Target, a mycothiol-dependent maleylpyruvate isomerase metal-binding domain-containing protein from the Terrabacteria group: MKLDDLLREEDSGWTEFHRLLDPLSPTEAETPGYFPEGWSVKDLIGHLGSWLAEAGIALERIAAGTYRAGELDIDAKNDEFLEALRPLTLRETHAQAEAARAHTLRTLRSLPEVSEDAAWWIEKAGPAHYATHLPRLREWVEELRSGAFPAGDHV

Starting design, a 68-residue minibinder: MTAEEVLEELKKEEDVEAFAVDYDGNTLSAIEVKDDDIKYFTFKNGKFKPPVKIDREEALKIIEKALE

The predicted pose of the binder on its target:
């Protein structure tokens, strides 16, 4: 996978993600319901930022020659991320996601080559990750704007 | 860019943004500037930690190290 292709895909996904976020008020961004577990858009931002930070650390280890591929308990990691993010404000959560993204992309550009492990981390935390969430985010933004959250009258 | 220039750019942002700071490859750090508040964020052991308020001198040292 070429560096330019990874960067282009990442930029495209991140740009589309923010195009959907920009019209949201802070109240809308903090409204639960993105997922049935009670996620908000704030939680989604923090979730993406946390995985981007993990990718950045993995890339640093790849650059240093200390990276070891291992198994990840994705669900456990996701739970840990959300618990750590709970006391942060929306602004703090967004700022940390932007910082993690900037660092990870800077580290990617600094690699002498894009190894399979580096490409995997970038796709997993960046373009492929954004693509996984974008369909639901589009639905959720539309639901927020319509004001039609009450369940149907059938419980 | 110098550390001072980085810090001034962070102050100009319309929305709050943080400068990415790579401490040593084990911890990802960032600085957020809002008005006169400078906050230091870390991602360590798979977790973002609550921010810590720092002063300008501390921020410049962190940014300078990251620019090396």
């Amino acid at each position: 996978m070429k560096l330019d292709d990874l960067l282009r895909e990442e930029d495209s996904g991140w740009t589309e993600f923010h195009r959907l976020l920009d019209p949201l008020s802070p109240t809308e961004a903090e409204t639960p319901g993105y997922f049935p577990e009670g996620w908000s858009v704030k939680d989604l931002i923090g979730h993406l930022g946390s995985w981007l930070a993990e990718a950045g650390i993995a890339l640093e280890r790849i650059a240093a020659g200390t990276y070891r591929a291992g198994e990840l308990d994705i669900d456990a990691k996701n739970d840990e991320f959300l618990e750590a993010l709970r006391p942060l404000t929306l602004r703090e959560t967004h700022a940390q996601a932007e910082a993690a993204r900037a660092h990870t992309l800077r580290t990617l550009r600094s690699l002498p080559e894009v190894s399979e492990d580096a490409a995997w981390w970038i796709e997993k935390a960046g373009p492929a990750h954004y693509a996984t969430h974008l369909p639901r985010l589009r639905e959720w933004v539309e639901e927020l704007r319509s004001g039609a959250f009450p369940a149907g009258d059938h419980v | 860019m110098t550390a001072e220039e980085v810090l001034e750019e962070l102050k100009k942002e319309e929305d709050v943004e943080a400068f990415a700071v790579d401490y040593d490859g084990n911890t990802l750090s960032a600085i957020e500037v809002k008005d006169d508040d400078i906050k230091y964020f870390t991602f360590k052991n798979g977790k973002f930690k609550p921010p810590v308020k720092i002063d300008r001198e501390e921020a410049l040292k962190i940014i300078e190290k990251a620019l090396e």

The site was a largely helical surface of the target, where A53, I57, A95, A99 and A100 offered nonpolar patches alongside Q96, H103 and charged residues such as E54, R61, R91, E92 and E98. The starting binder met it mainly with strand residues L28, F41, F43 and F48. All structures and binding outcomes here were computed, and none was measured. Each mutant was made from, and compared with, the best design so far, called the reference.

In the E17H+N26D+L28K+F48V mutant, predicted recognition of the target was poorer. The binder could not be placed reliably, so its new contacts were unknown. L28 had rested on target A53 and H103, and F48 on target G49, S50, L85 and Q96. Adding a charge at the first position and shrinking the second plausibly spoiled that packing, though the loop changes at 17 and 26 could have contributed.

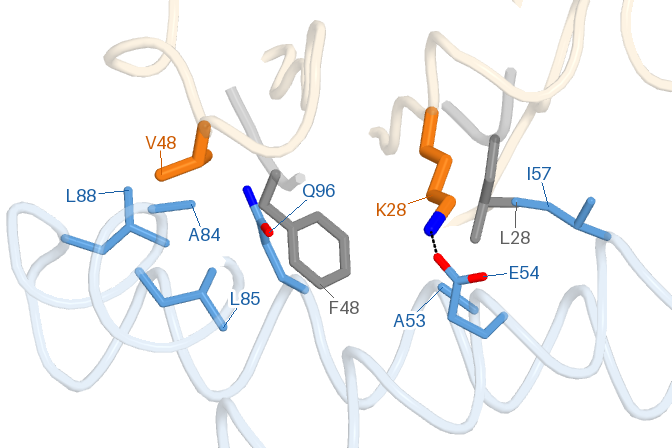
F48V and L28K near target A53, L85 and Q96, with old side chains in gray, new ones in orange and target residues in blue. In every panel, a dashed line is a polar contact in that particular model; some don't hold up in repeat predictions, and the text doesn't count them.

With V16E+E17W+A20V+F48S, the binder was predicted to hold the target less firmly. Again no trustworthy complex emerged. Of the replaced residues only F48 had made substantial contact, so exchanging its ring for a small polar serine was a likely cause, although that change was not tested alone.

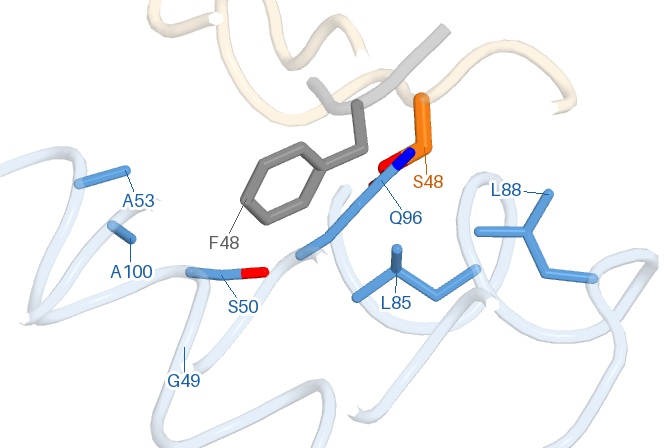
F48S with target G49, S50, L85 and Q96.

E17Q left modelled target engagement comparable to the reference. Neither glutamate nor glutamine at this loop position kept a lasting contact. Neighboring binder A18 settled against target A99 without evident benefit, and the starting design remained the reference.

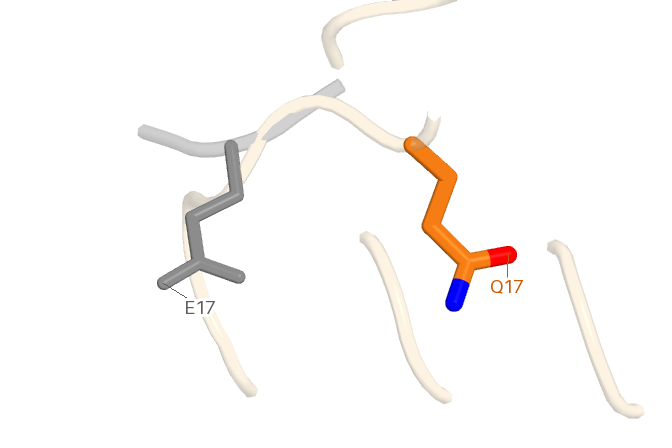
E17Q, with the old binder laid onto the new pose and no target residue close enough to draw.

There was reason to expect that L28F+E32M+K34D+F43Y made binding much stronger. On the second strand, F28 kept the leucine's contacts with target A53 and H103 and extended to A99 and A100, whose small side chains leave room for a ring. M32 lay against target R91, E92 and A95, a patch the glutamate had only grazed. D34 formed a salt bridge with target R91, replacing a close approach of positive charges, though it sat near the target's acidic E92. On the third strand, Y43 gave up target S50 and F81, kept A53 and I57, and hydrogen-bonded to E54. The gain could not be assigned to any single change, and all four entered the new reference.

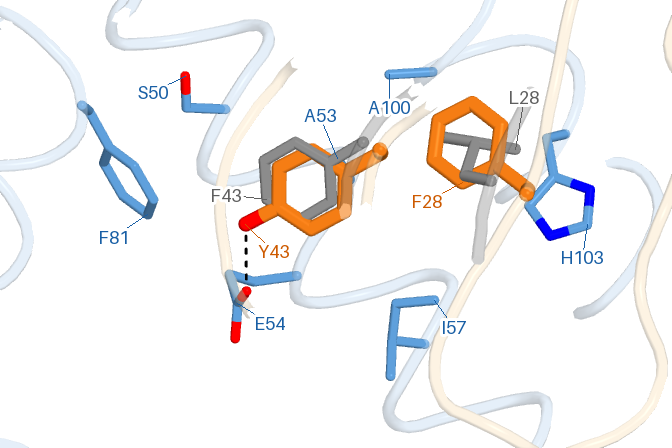
F43Y and L28F with target A53, E54, I57, A100 and H103.

In the E17D+Y43I+G46Q+P51Y mutant, computed recognition was far poorer, and the binder had no dependable placement. In the reference, Y43 had covered target A53 and I57 while bonding to E54, and loop residues E17 and P51 had touched target A95 and E92, respectively. Isoleucine cannot supply the tyrosine's hydrogen bond, and replacing glycine and proline may also have reshaped the loops.

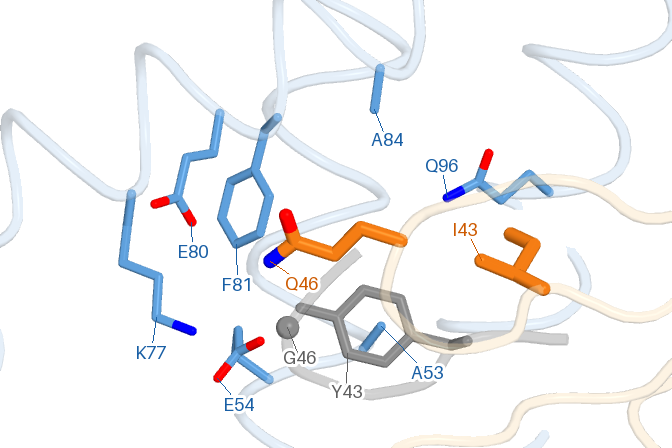
Y43I and G46Q with target A53, E54, K77 and F81.

With F19E, the modelled binder held the target about as firmly. F19, on the first strand, had no persistent partner on the target, and the glutamate only brushed target R106. The position appeared to contribute little to the interface, and the change was not kept.

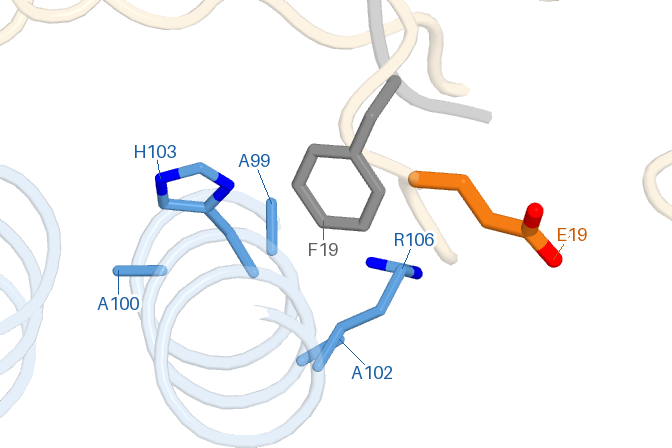
F19E with target A99, H103 and R106.

E17I+G25I+M32Y+F41H reduced predicted engagement relative to the reference. I17 added contact with target E98, but I25 lacked the glycine's backbone hydrogen bond to target R61, and Y32 did not reach target R91 as methionine had. The more polar H41 touched target L88 and Q96, leaving A95 and A99. Binder K47 and F48 also lost target A84 and G49, respectively. The cost may have been spread over several of these losses.

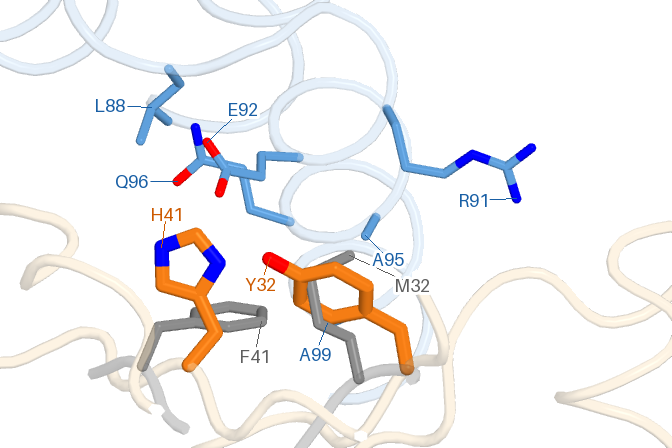
F41H and M32Y with target L88, R91, E92, A95 and Q96.

Y43N+P51Y was expected to make binding much weaker. The short N43 only skimmed target A53, losing the packing against I57 and the hydrogen bond to E54. Y51 reached further than proline, adding target L88 and Q96 and a hydrogen bond to the E92 backbone, but binder G25, F28 and K47 lost contacts. Removal of Y43 seemed the likelier cause. However, both mutants that removed it also carried P51Y, which might itself have displaced the binder.

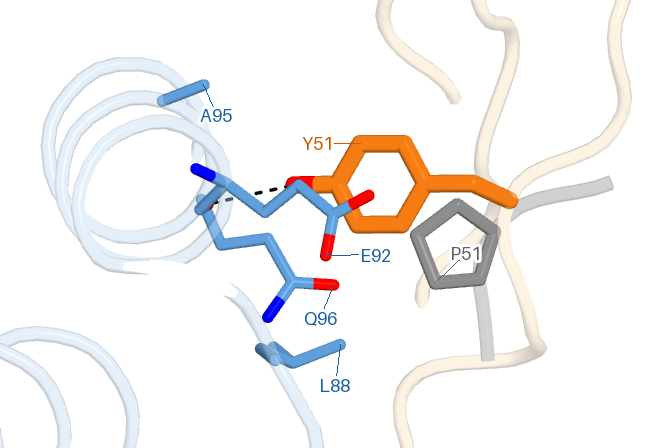
P51Y with target L88, E92, A95 and Q96.

In the F41L mutant, predicted recognition was better. Leucine retained target A95 and Q96 and let go of A99, while binder E17 came close to the similarly charged target E98. These contacts did not explain the gain, though a smaller hydrophobic side chain may have fitted more easily against the helix. F41L was carried forward.

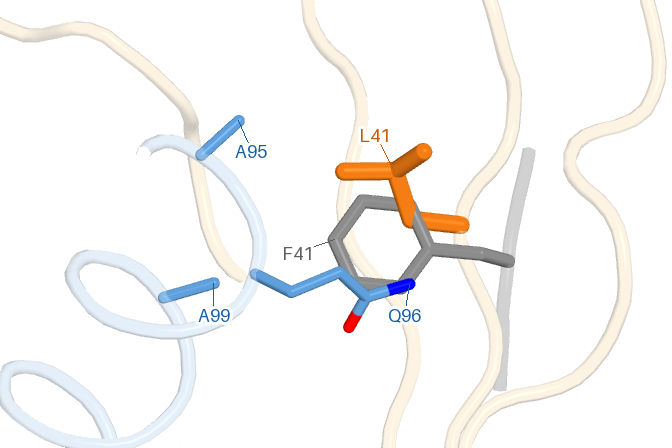
F41L with target A95, Q96 and A99.

With A20L, the binder was computed to hold the target more firmly. Alanine on the first strand had scarcely reached target A99, H103 and R106, whereas leucine sat against H103, probably filling a gap. Binder Y23 also gained contact with target R106, while F48 lost target L85. This mutant became the reference.

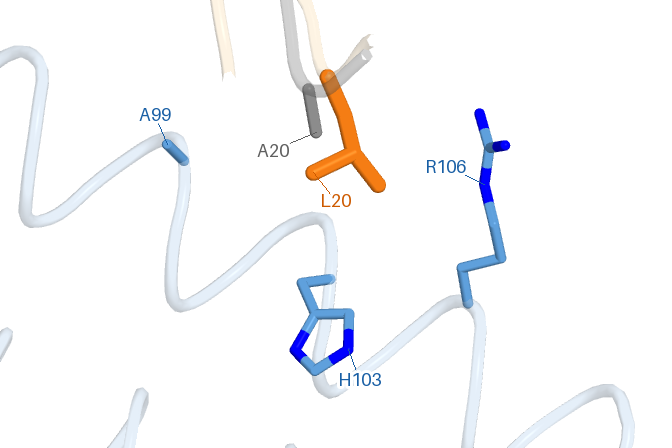
A20L with target A99, H103 and R106.

D15R+E17Q improved modelled engagement over the reference. D15 had made no stable contact, R15 lightly touched target W14 and E98, and Q17 grazed only target A95. Such faint contacts explained little, but a less acidic loop may have suited the neighborhood of target E98. E17Q alone had been neutral in an earlier background, which pointed tentatively to the arginine. Both changes were kept.

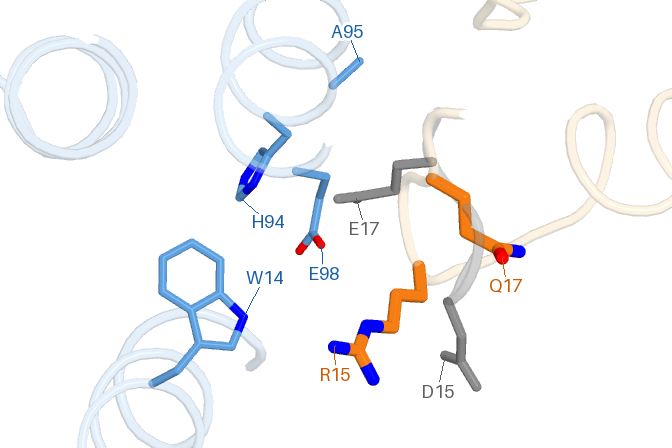
D15R and E17Q with target W14, H94, A95 and E98.

There was reason to expect stronger binding from V16P+Y23V+D24K+N26D. D26 turned a hydrogen bond with target R61 into a salt bridge and leaned on target I57. P16 kept target R91 and H94 but left A95, and may have stiffened its loop, where R15 now met target H94 and formed a salt bridge with target D22. V23 retained target H103 but lost R106, and K24 had no regular partner. Despite some further losses nearby, the new charge pairs plausibly tipped the balance. All four changes passed into the reference together.

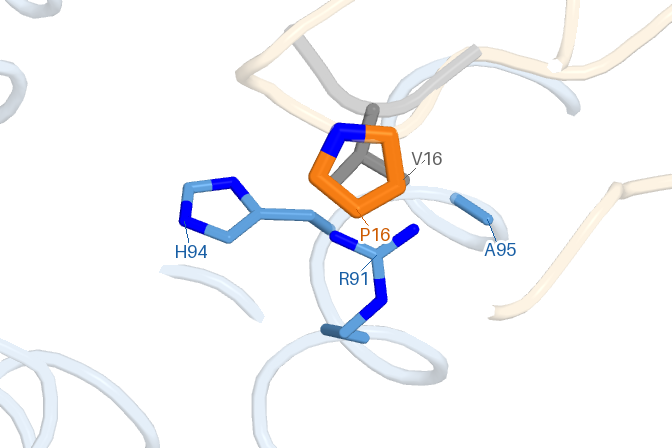
V16P with target R91, H94 and A95.

In the L20Y mutant, recognition was predicted to be far poorer. Leucine had fitted against target A102 and H103, while tyrosine lay on H103 and R106. Contacts shifted elsewhere too, with binder P16 and A18 gaining target A95 and F48 losing target A53. Since leucine had also outperformed alanine, the position seemed to suit a medium-sized aliphatic side chain, with the ring perhaps bulky enough to tilt the binder.

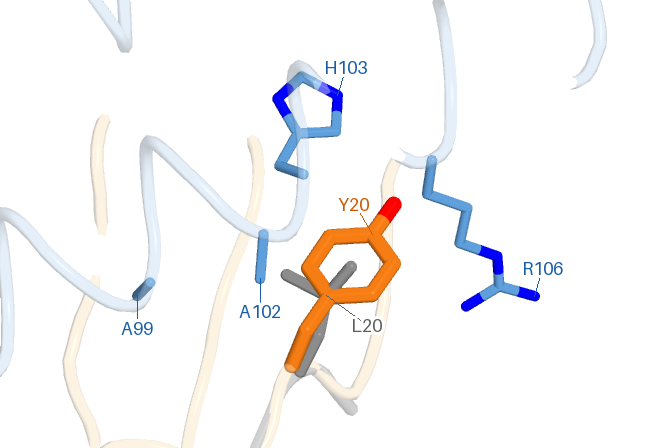
L20Y with target A99, A102, H103 and R106.

With G25K+E68Q, the binder's predicted hold was about as firm as before. G25 by now only skirted target I57 and E60, and the lysine found no consistent partner. Position 68, at the chain end, had none in either form. Neither change was retained.

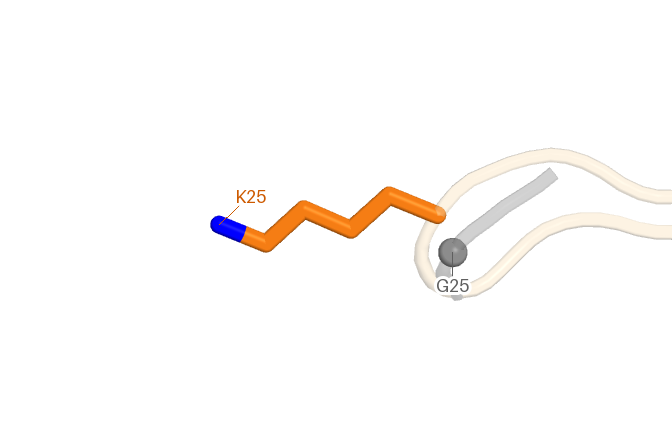
G25K, with no target residue close enough to draw.

D34K sharply reduced computed engagement relative to the reference. The restored lysine still touched target R91, but put positive charge beside it where aspartate had made a salt bridge. The backbone hydrogen bond between binder V33 and target R91 also disappeared, as did the contact of R15 with target H94. This reversal isolated one of four changes adopted together earlier, and supported charge pairing with R91 as an important part of the interface.

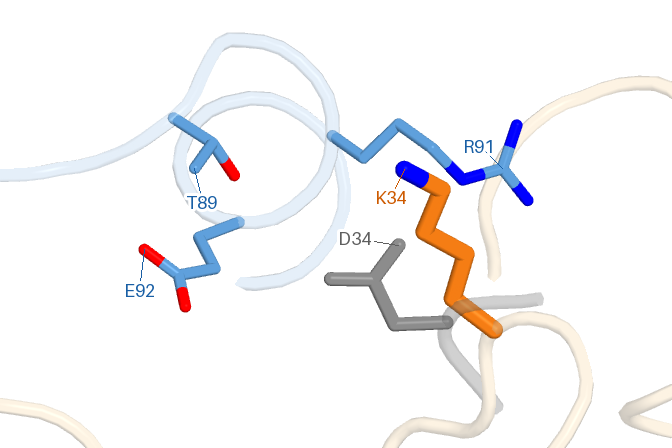
D34K with target T89, R91 and E92.

K53V was expected to make binding neither stronger nor weaker. This loop position did not engage the target steadily with either side chain. Binder F48 traded target A53 for S50 with no apparent consequence, and the reference stood.

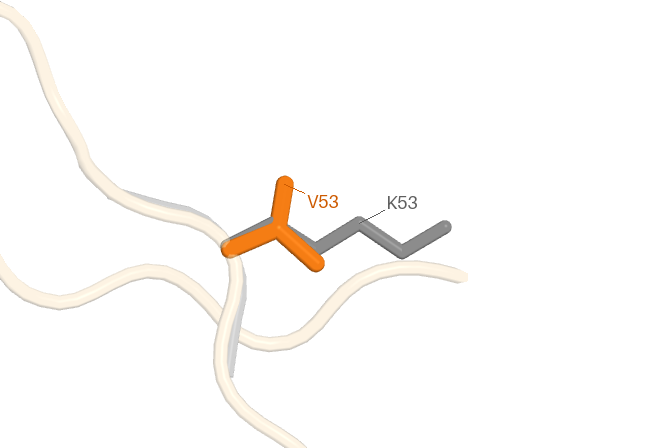
K53V, with no target residue near enough to show.

In the D22E+Y40L mutant, predicted recognition was essentially unchanged. Binder positions 22 and 40, on the first and third strands, made no sustained contact before or after, which probably accounted for their tolerance. These changes were not adopted.

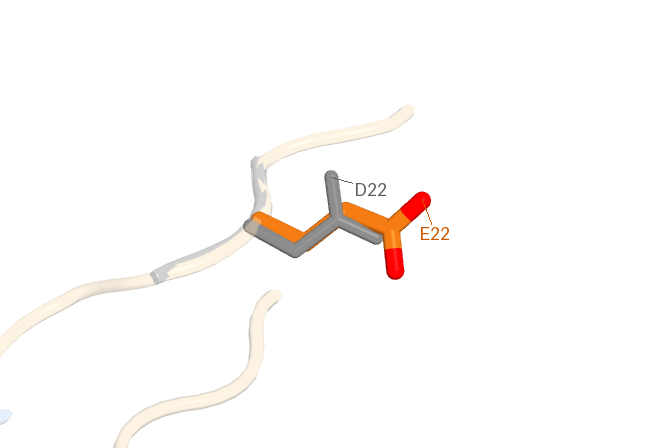
Binder D22E, with no target residue within drawing range.

The best design overall was the reference established by V16P+Y23V+D24K+N26D, which also carried L28F+E32M+K34D+F43Y, F41L, A20L and D15R+E17Q. It was predicted to bind far better than the start, with a confidently modelled interface.

Final sequence: MTAEEVLEELKKEERPQAFLVDVKGDTFSAIMVDDDDIKYLTYKNGKFKPPVKIDREEALKIIEKALE

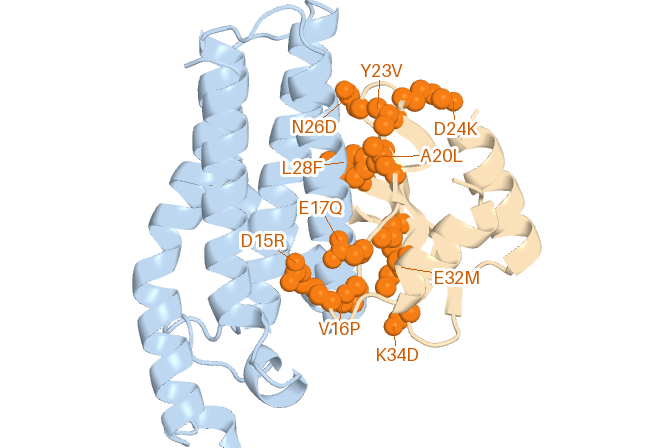
The whole final complex, with the target in pale blue, the binder in pale orange and side chains that differ from the start as orange spheres.

The predictions favored a binder that laid well-sized hydrophobic side chains over the target's alanine-rich helices. These were leucine at 20 against target A102 and H103, phenylalanine at 28 over A53, A99 and A100, methionine at 32 beside A95, leucine at 41 against A95 and Q96, and phenylalanine at 48 over G49 and A53. Tyrosine at 43 combined packing with a hydrogen bond to target E54. Around this core they favored complementary charges: aspartate at 34 for target R91, aspartate at 26 for target R61, and arginine at 15 for target D22 and E98. Single changes supported the choices at 20, 34 and 41, while the rest were inferred from contacts and combined changes. The predictions argued most clearly against lysine at 34 and tyrosine at 20, and more tentatively against a charge at 28 or loss of the rings at 43 and 48.